# Recognition of a KTSC domain by a nanobody

The target was a KTSC domain-containing protein from Burkholderiaceae: MQPYRNVAGNSGVTAFEILRDGIRVRFADGRTYLYTYRESGRTHVEQMKQRARAGRGLSSYISQTHVPYADKTDRRHD

The starting nanobody, numbered sequentially along the chain, was: QVQLVESGGGLVQPGRSLRLSCAASGYSSSGDFMAWYRQAPGKQRELVASIFGYDMTDYADSVKGRFTISRDNGKNTVYLQMNSLKPEDTAVYYCNVNGRSYWGQGTQVTVSS

Structure prediction before any mutation:
Amino acid sequence: MQPYRNVAGNSGVTAFEILRDGIRVRFADGRTYLYTYRESGRTHVEQMKQRARAGRGLSSYISQTHVPYADKTDRRHD
Amino acid sequence: QVQLVESGGGLVQPGRSLRLSCAASGYSSSGDFMAWYRQAPGKQRELVASIFGYDMTDYADSVKGRFTISRDNGKNTVYLQMNSLKPEDTAVYYCNVNGRSYWGQGTQVTVSS
């Protein structure tokens, strides 16, 4: 995963991974969420990719739009 | 200056319930990620529950099904509903915002016959 720059310094997102049809987002507690075109919608995924690359606005986008996720990885198994 | 104020702790019998509150003042972020940790004497602080946004929650296995984290989006306040309390839940409970190193004074929860 690539570090999220967190330019504003006020996000709980720590890392992300750009996928062809999705994005993985890691949070401060170590959990990782998968968002995909199928489950989350192409518009949401592409908006999230833009914010992830920019290092700002990703966490606000997710929380304000209630983007549904496709999968959640429990940090305890990793 | 960021301040975290935990409240709602107390002394209760096993099987009873408590509801903790955490207010984050001086922090104007959306508070997107909030969590509860606890620390018993002589032990390391451990994650209890976390919430991001409205419904992205997670729990430690030891509290799953008994504790519920929630938030008031209008007030930057997070709650921890603790049901079916056990003596092993005895600890000082702390809240945290966005994984930062800021910690409040905590609220003591004691579960004892």

All structures and outcomes described here were computed, and none was measured.

## CDR2 and the target's strands

F52L and D58N, made together in the nanobody's CDR2, were expected to improve binding. Leu52 kept the phenylalanine's packing against target Phe27, Ile62 and Ser63, losing only Ser59. Asp58 had formed salt bridges with target Arg31 and Lys72 but lay near the like-charged Asp29. Neutral Asn58 hydrogen-bonded to Arg31, Tyr33 and Lys72, plausibly keeping polar partners without the repulsion. Neither substitution could be credited alone, and the double variant became the reference.

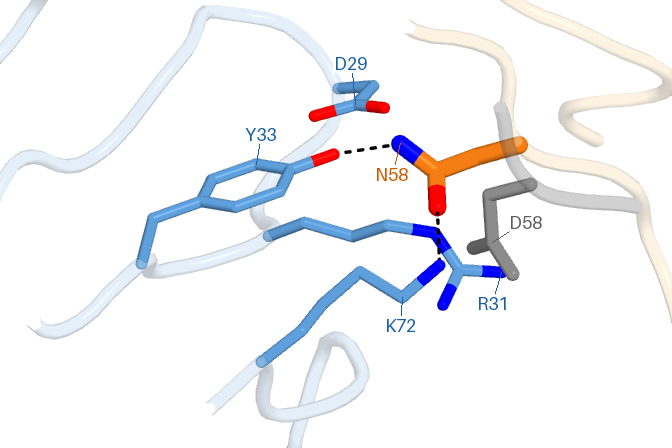
D58N beside target Asp29, Arg31, Tyr33 and Lys72, with the old side chain gray, the new one orange and target residues blue. These views use one predicted model apiece and draw its polar contacts as dashes; only those that persist from model to model count as bonds in the text.

## The Gly9–Gly12 loop and the aromatic patch

N98G, in CDR3, was examined next, and predicted binding was diminished by it. Asn98 had hydrogen-bonded to the backbone of target Asn10 and Gly12 and rested against Ser11 and Gly12. Glycine only grazed this loop, and a new bond from binder Asn58 to target Asp29 evidently did not compensate. Asn98 stayed.

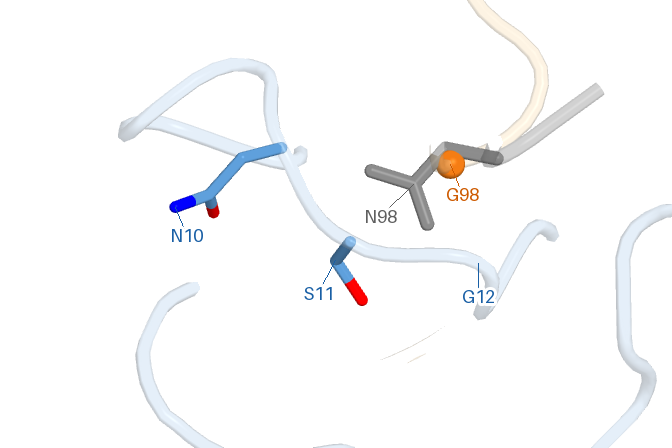
N98G with target Asn10, Ser11 and Gly12.

The model indicated that M56F, in CDR2, strengthened the interface. Both side chains lay against target Phe27 and Tyr33, but a rigid ring probably suited these aromatic neighbors better. Binder Asp32 also gained contacts with target Asn10 and Ser11, and Leu52 reached target Ser59. This variant became the reference.

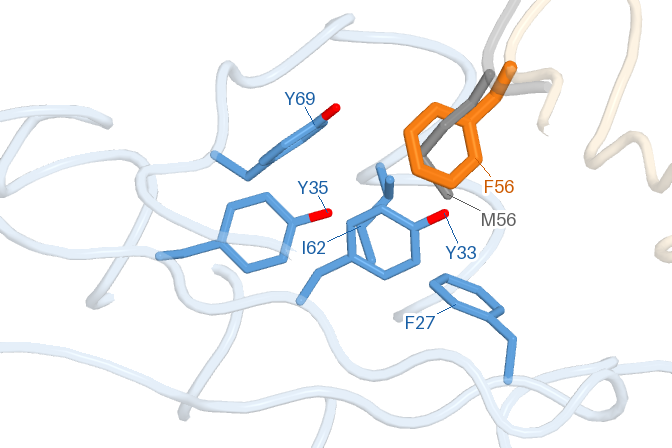
M56F with target Phe27, Tyr33, Tyr35, Ile62 and Tyr69.

The variant carrying N58V and G99Y behaved computationally as a severely compromised binder, with no reliable pose. Valine could not supply Asn58's hydrogen bonds to target Tyr33 and Lys72, while tyrosine added bulk in CDR3 where Gly99 had just brushed target Ala28. Either might have been responsible, and neither was kept.

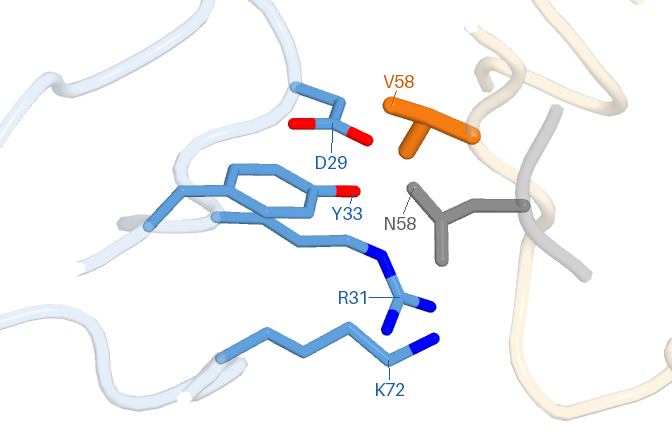
N58V with target Asp29, Arg31, Tyr33 and Lys72.

R100S, in CDR3, was expected to weaken binding. Arg100 had hydrogen-bonded to the backbone of target Gly9, whereas the short serine found no lasting partner. The contacts that Asp32 and Leu52 had gained with M56F also disappeared. The reference was unchanged.

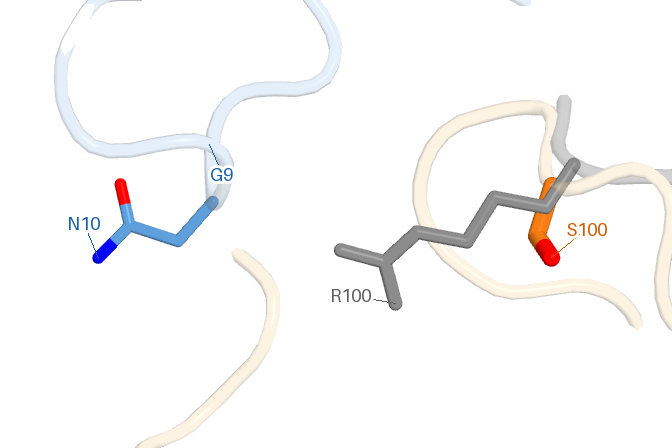
R100S with target Gly9 and Asn10.

## CDR1 and CDR3 at the target's loops

When F33L was examined in CDR1, predicted binding was enhanced. Phe33 had packed against target Gly12, Phe27, Ala28 and Asp29. Leucine retained all but Phe27, and binder Leu52 lost touch with target Ile62. These losses did not explain the gain, although a smaller hydrophobic group may have fitted more easily. Leu33 was carried forward.

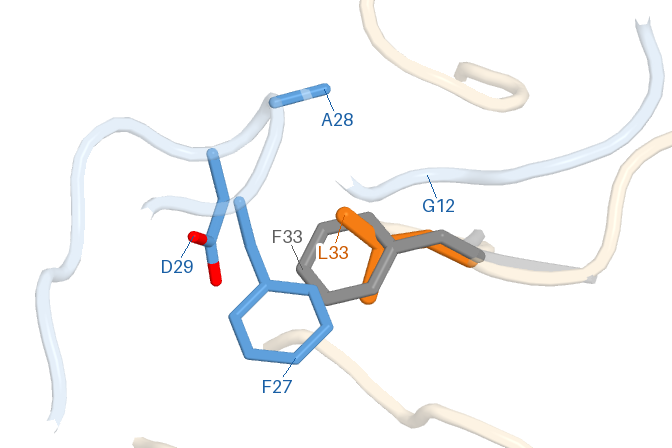
F33L with target Gly12, Phe27, Ala28 and Asp29.

Repeated on this new reference, R100S weakened the modelled interface again. The bond to target Gly9 vanished, and binder Asp32 lost contacts with target Ser11, Gly12 and Ser59. New hydrogen bonds from binder Ser30 to target Ser63 and Gln64, and from Gly31 to target Gly12, were apparently insufficient. Arg100 remained.

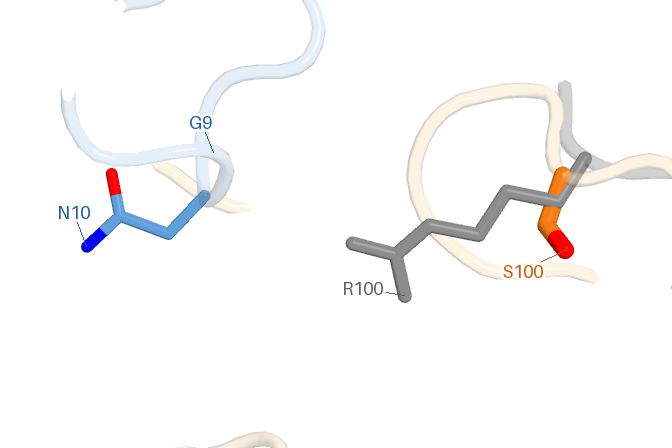
The repeated R100S substitution with target Gly9 and Asn10.

## The Ser59–Gln64 helix and the neighboring loop

The CDR2 variant combining L52N and G53Q was predicted to be a much poorer binder and could not be placed confidently. Leu52 had lain against target Phe27, Ser59 and Ser63, with Gly53 only skimming Ser63. A polar amide beside Phe27, or crowding of the helix by glutamine, could have accounted for this. Both substitutions were discarded.

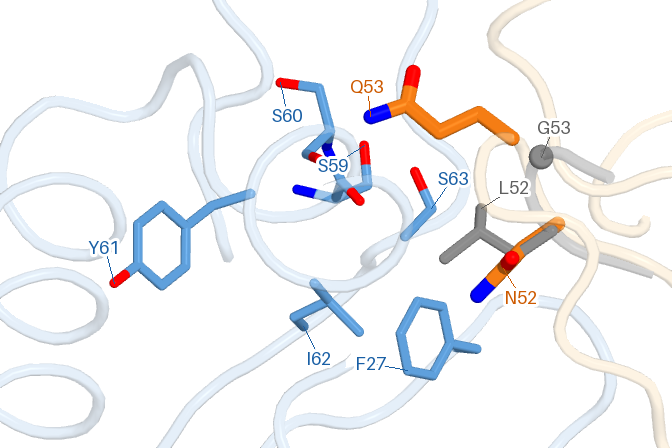
L52N and G53Q, laid onto the earlier design's pose, with target Phe27, Ser59, Ser60, Tyr61, Ile62 and Ser63.

N98L with G99Y was expected to weaken binding greatly, and no dependable pose emerged. Leucine lacked the amide with which Asn98 had bonded to the backbone of target Asn10, Ser11 and Gly12. Tyr99 again introduced a large ring near target Ala28. Both variants containing it lost their pose, but it was never tested alone. The reference stood.

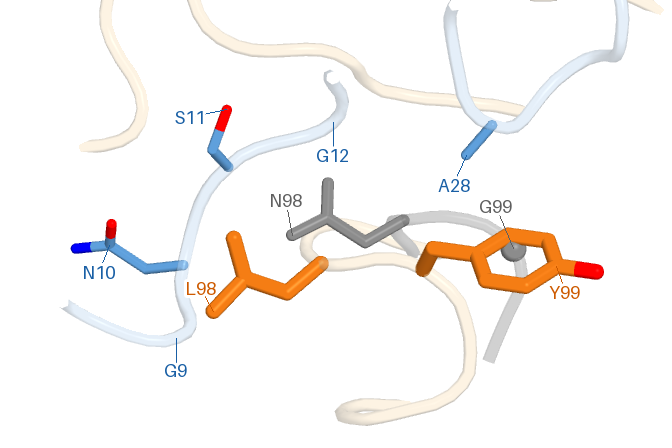
N98L and G99Y with target Gly9, Asn10, Ser11, Gly12 and Ala28.

Y27R and G31R were examined together in CDR1, and predicted binding was sharply diminished. Tyr27 and Gly31 had only grazed target Gly9 and Asn10, respectively. Arg27 made no stable contact, while the binder's Arg31 packed on target Ser60 and bonded through its backbone to Ser59. Despite added packing by binder Leu33 and Asn98, Asp32 lost its hold on target Asn10, Ser11 and Gly12, suggesting a costly rearrangement of CDR1. The pair was not retained.

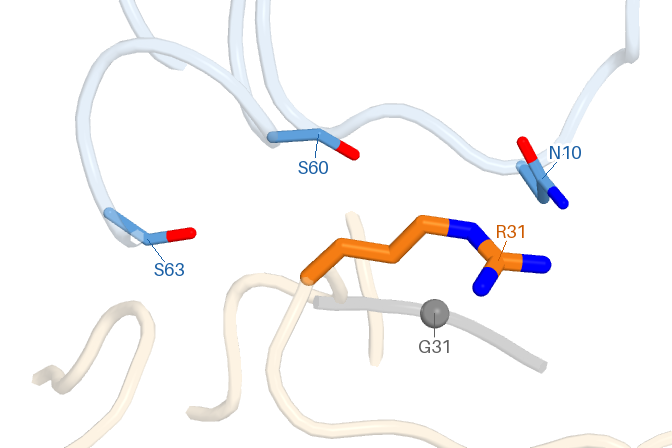
G31R, with the old binder laid onto the new pose, beside target Asn10, Ser60 and Ser63.

## The edges of the interface

According to the model, Y59W in CDR2 weakened the interface. Tyrosine and tryptophan made the same backbone hydrogen bond to target Arg31, so the contacts left the decline unexplained. Tyr59 was kept.

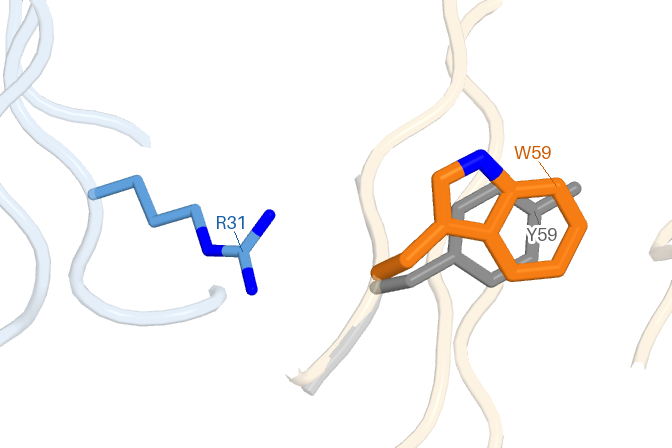
Y59W with target Arg31.

The variant bearing S30D in CDR1 and D55E in CDR2 behaved as a far weaker binder in the prediction. Glu55 preserved Asp55's hydrogen bond to target His66, and position 30 exchanged a glancing contact with target Asn10 for a backbone bond to Ser63. However, the pose shifted, and binder Asp32 lost its contacts with target Asn10, Ser11 and Gly12. The displacement could not be assigned to either substitution, and both were dropped.

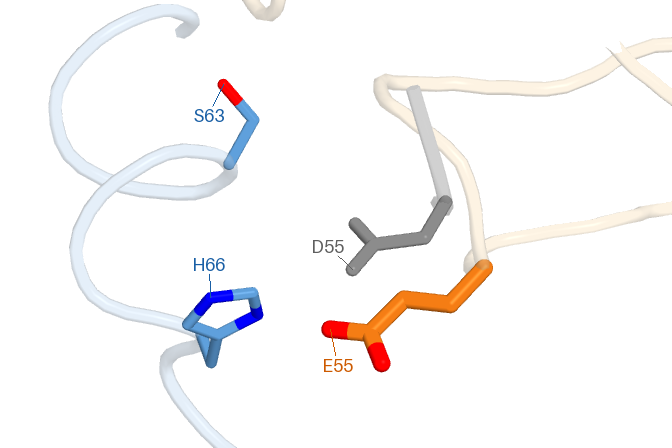
S30D and D55E with target Ser63 and His66.

## Side-chain shape at the aromatic patch and Gly9

The reversion F56M was expected to weaken binding. In the reference, Phe56 spanned target Phe27, Tyr33, Ile62 and Tyr69, while methionine reached only Tyr33 and Ile62. This agreed with the earlier preference for a ring, and Phe56 stayed.

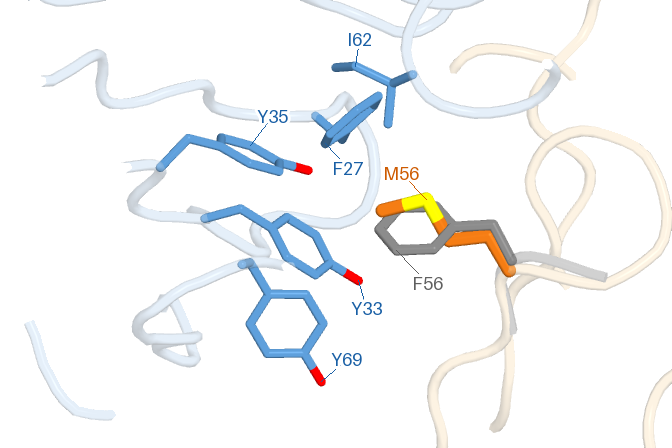
F56M with target Phe27, Tyr33, Tyr35, Ile62 and Tyr69.

R100K was then examined, and predicted binding fell steeply. Lysine kept the positive charge but scarcely reached target Gly9, to which arginine had hydrogen-bonded. The pose moved: binder Leu52 regained target Ile62, but Asp32 lost the target's Asn10–Gly12 segment. Together with the serine variants, this suggested that the reach and hydrogen-bonding geometry of the guanidinium group mattered, beyond its charge. Arg100 was retained.

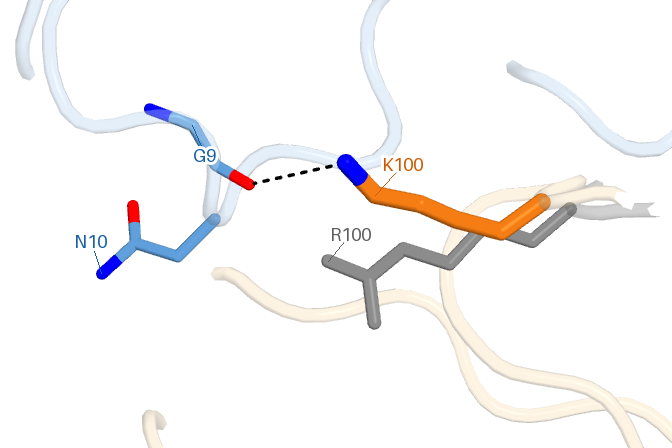
R100K with target Gly9 and Asn10.

The model indicated that F56I greatly weakened the interface, leaving no trustworthy pose. Isoleucine was hydrophobic too, but its short, β-branched side chain probably could not cover target Phe27, Tyr33, Ile62 and Tyr69 as the flat ring had, or even partly, as flexible methionine had. The reference was unchanged.

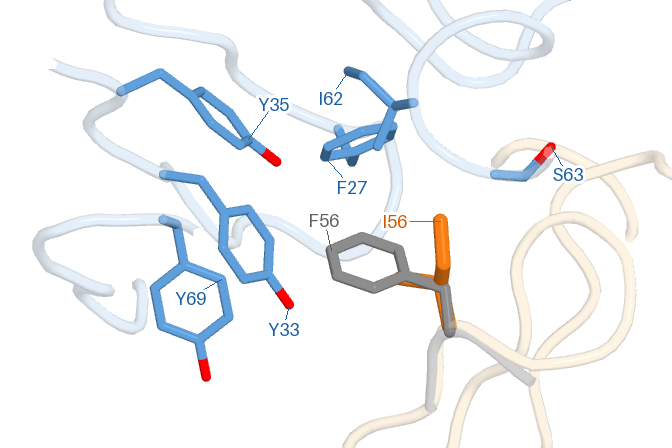
F56I, laid onto the earlier design's pose, with target Phe27, Tyr33, Tyr35, Ile62, Ser63 and Tyr69.

## CDR1 between loop and helix

The CDR1 variant with D32N and M34F behaved as an improved binder in the model. Asn32 kept Asp32's backbone-to-backbone bond with target Asn10 and packed against that residue, but gave up Ser11, Gly12 and Ser59. Binder Ser29 now touched Asn10 and Ser30 hydrogen-bonded to target Ser63, while Leu33, Leu52 and Asn98 each lost a contact. Neither Met34 nor Phe34 contacted the target steadily, so any effect there was presumably indirect. CDR1 seemed to have settled differently, although the two contributions could not be separated. Both substitutions were kept.

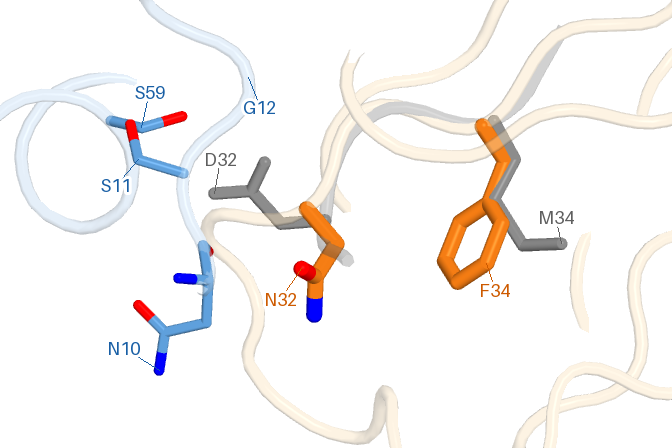
D32N and M34F with target Asn10, Ser11, Gly12 and Ser59.

## What the target favored

This last variant was the best overall, with a confidently modelled interface and much better predicted binding than the starting nanobody. It carried D32N, F33L, M34F, F52L, M56F and D58N.

Its sequence was: QVQLVESGGGLVQPGRSLRLSCAASGYSSSGNLFAWYRQAPGKQRELVASILGYDFTNYADSVKGRFTISRDNGKNTVYLQMNSLKPEDTAVYYCNVNGRSYWGQGTQVTVSS

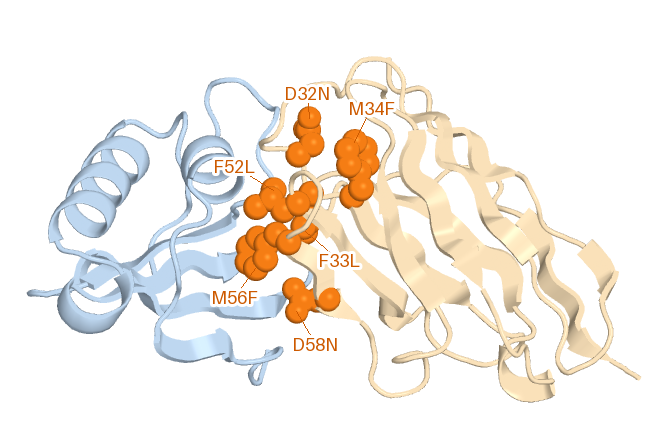
The whole final complex, with the target pale blue, the binder pale orange and side chains that differ from the start as orange spheres.

The predictions favored a hydrophobic center: an aromatic ring at binder position 56 against target Phe27, Tyr33 and Ile62, leucine at 52 against Phe27 and Ser63, and leucine at 33 against Ala28 and Asp29. Around it they favored neutral amides, with Asn58 serving target Arg31, Tyr33 and Lys72, and Asn32 and Asn98 engaging the Asn10–Gly12 loop. The gains involving Asn32, Leu52 and Asn58 came only from paired substitutions. Binder Ser30 and Gly31 bonded to the target's helix, Ser50 to Asp29 and Asp55 to His66. Arginine was preferred at 100, although its bond to Gly9 was not among the final contacts.

The predictions argued against methionine or isoleucine at 56, glycine at 98, serine or lysine at 100, and tryptophan at 59. Paired changes that enlarged Gly31, Gly53 or Gly99 all fared very poorly, so keeping those positions small was the cautious choice.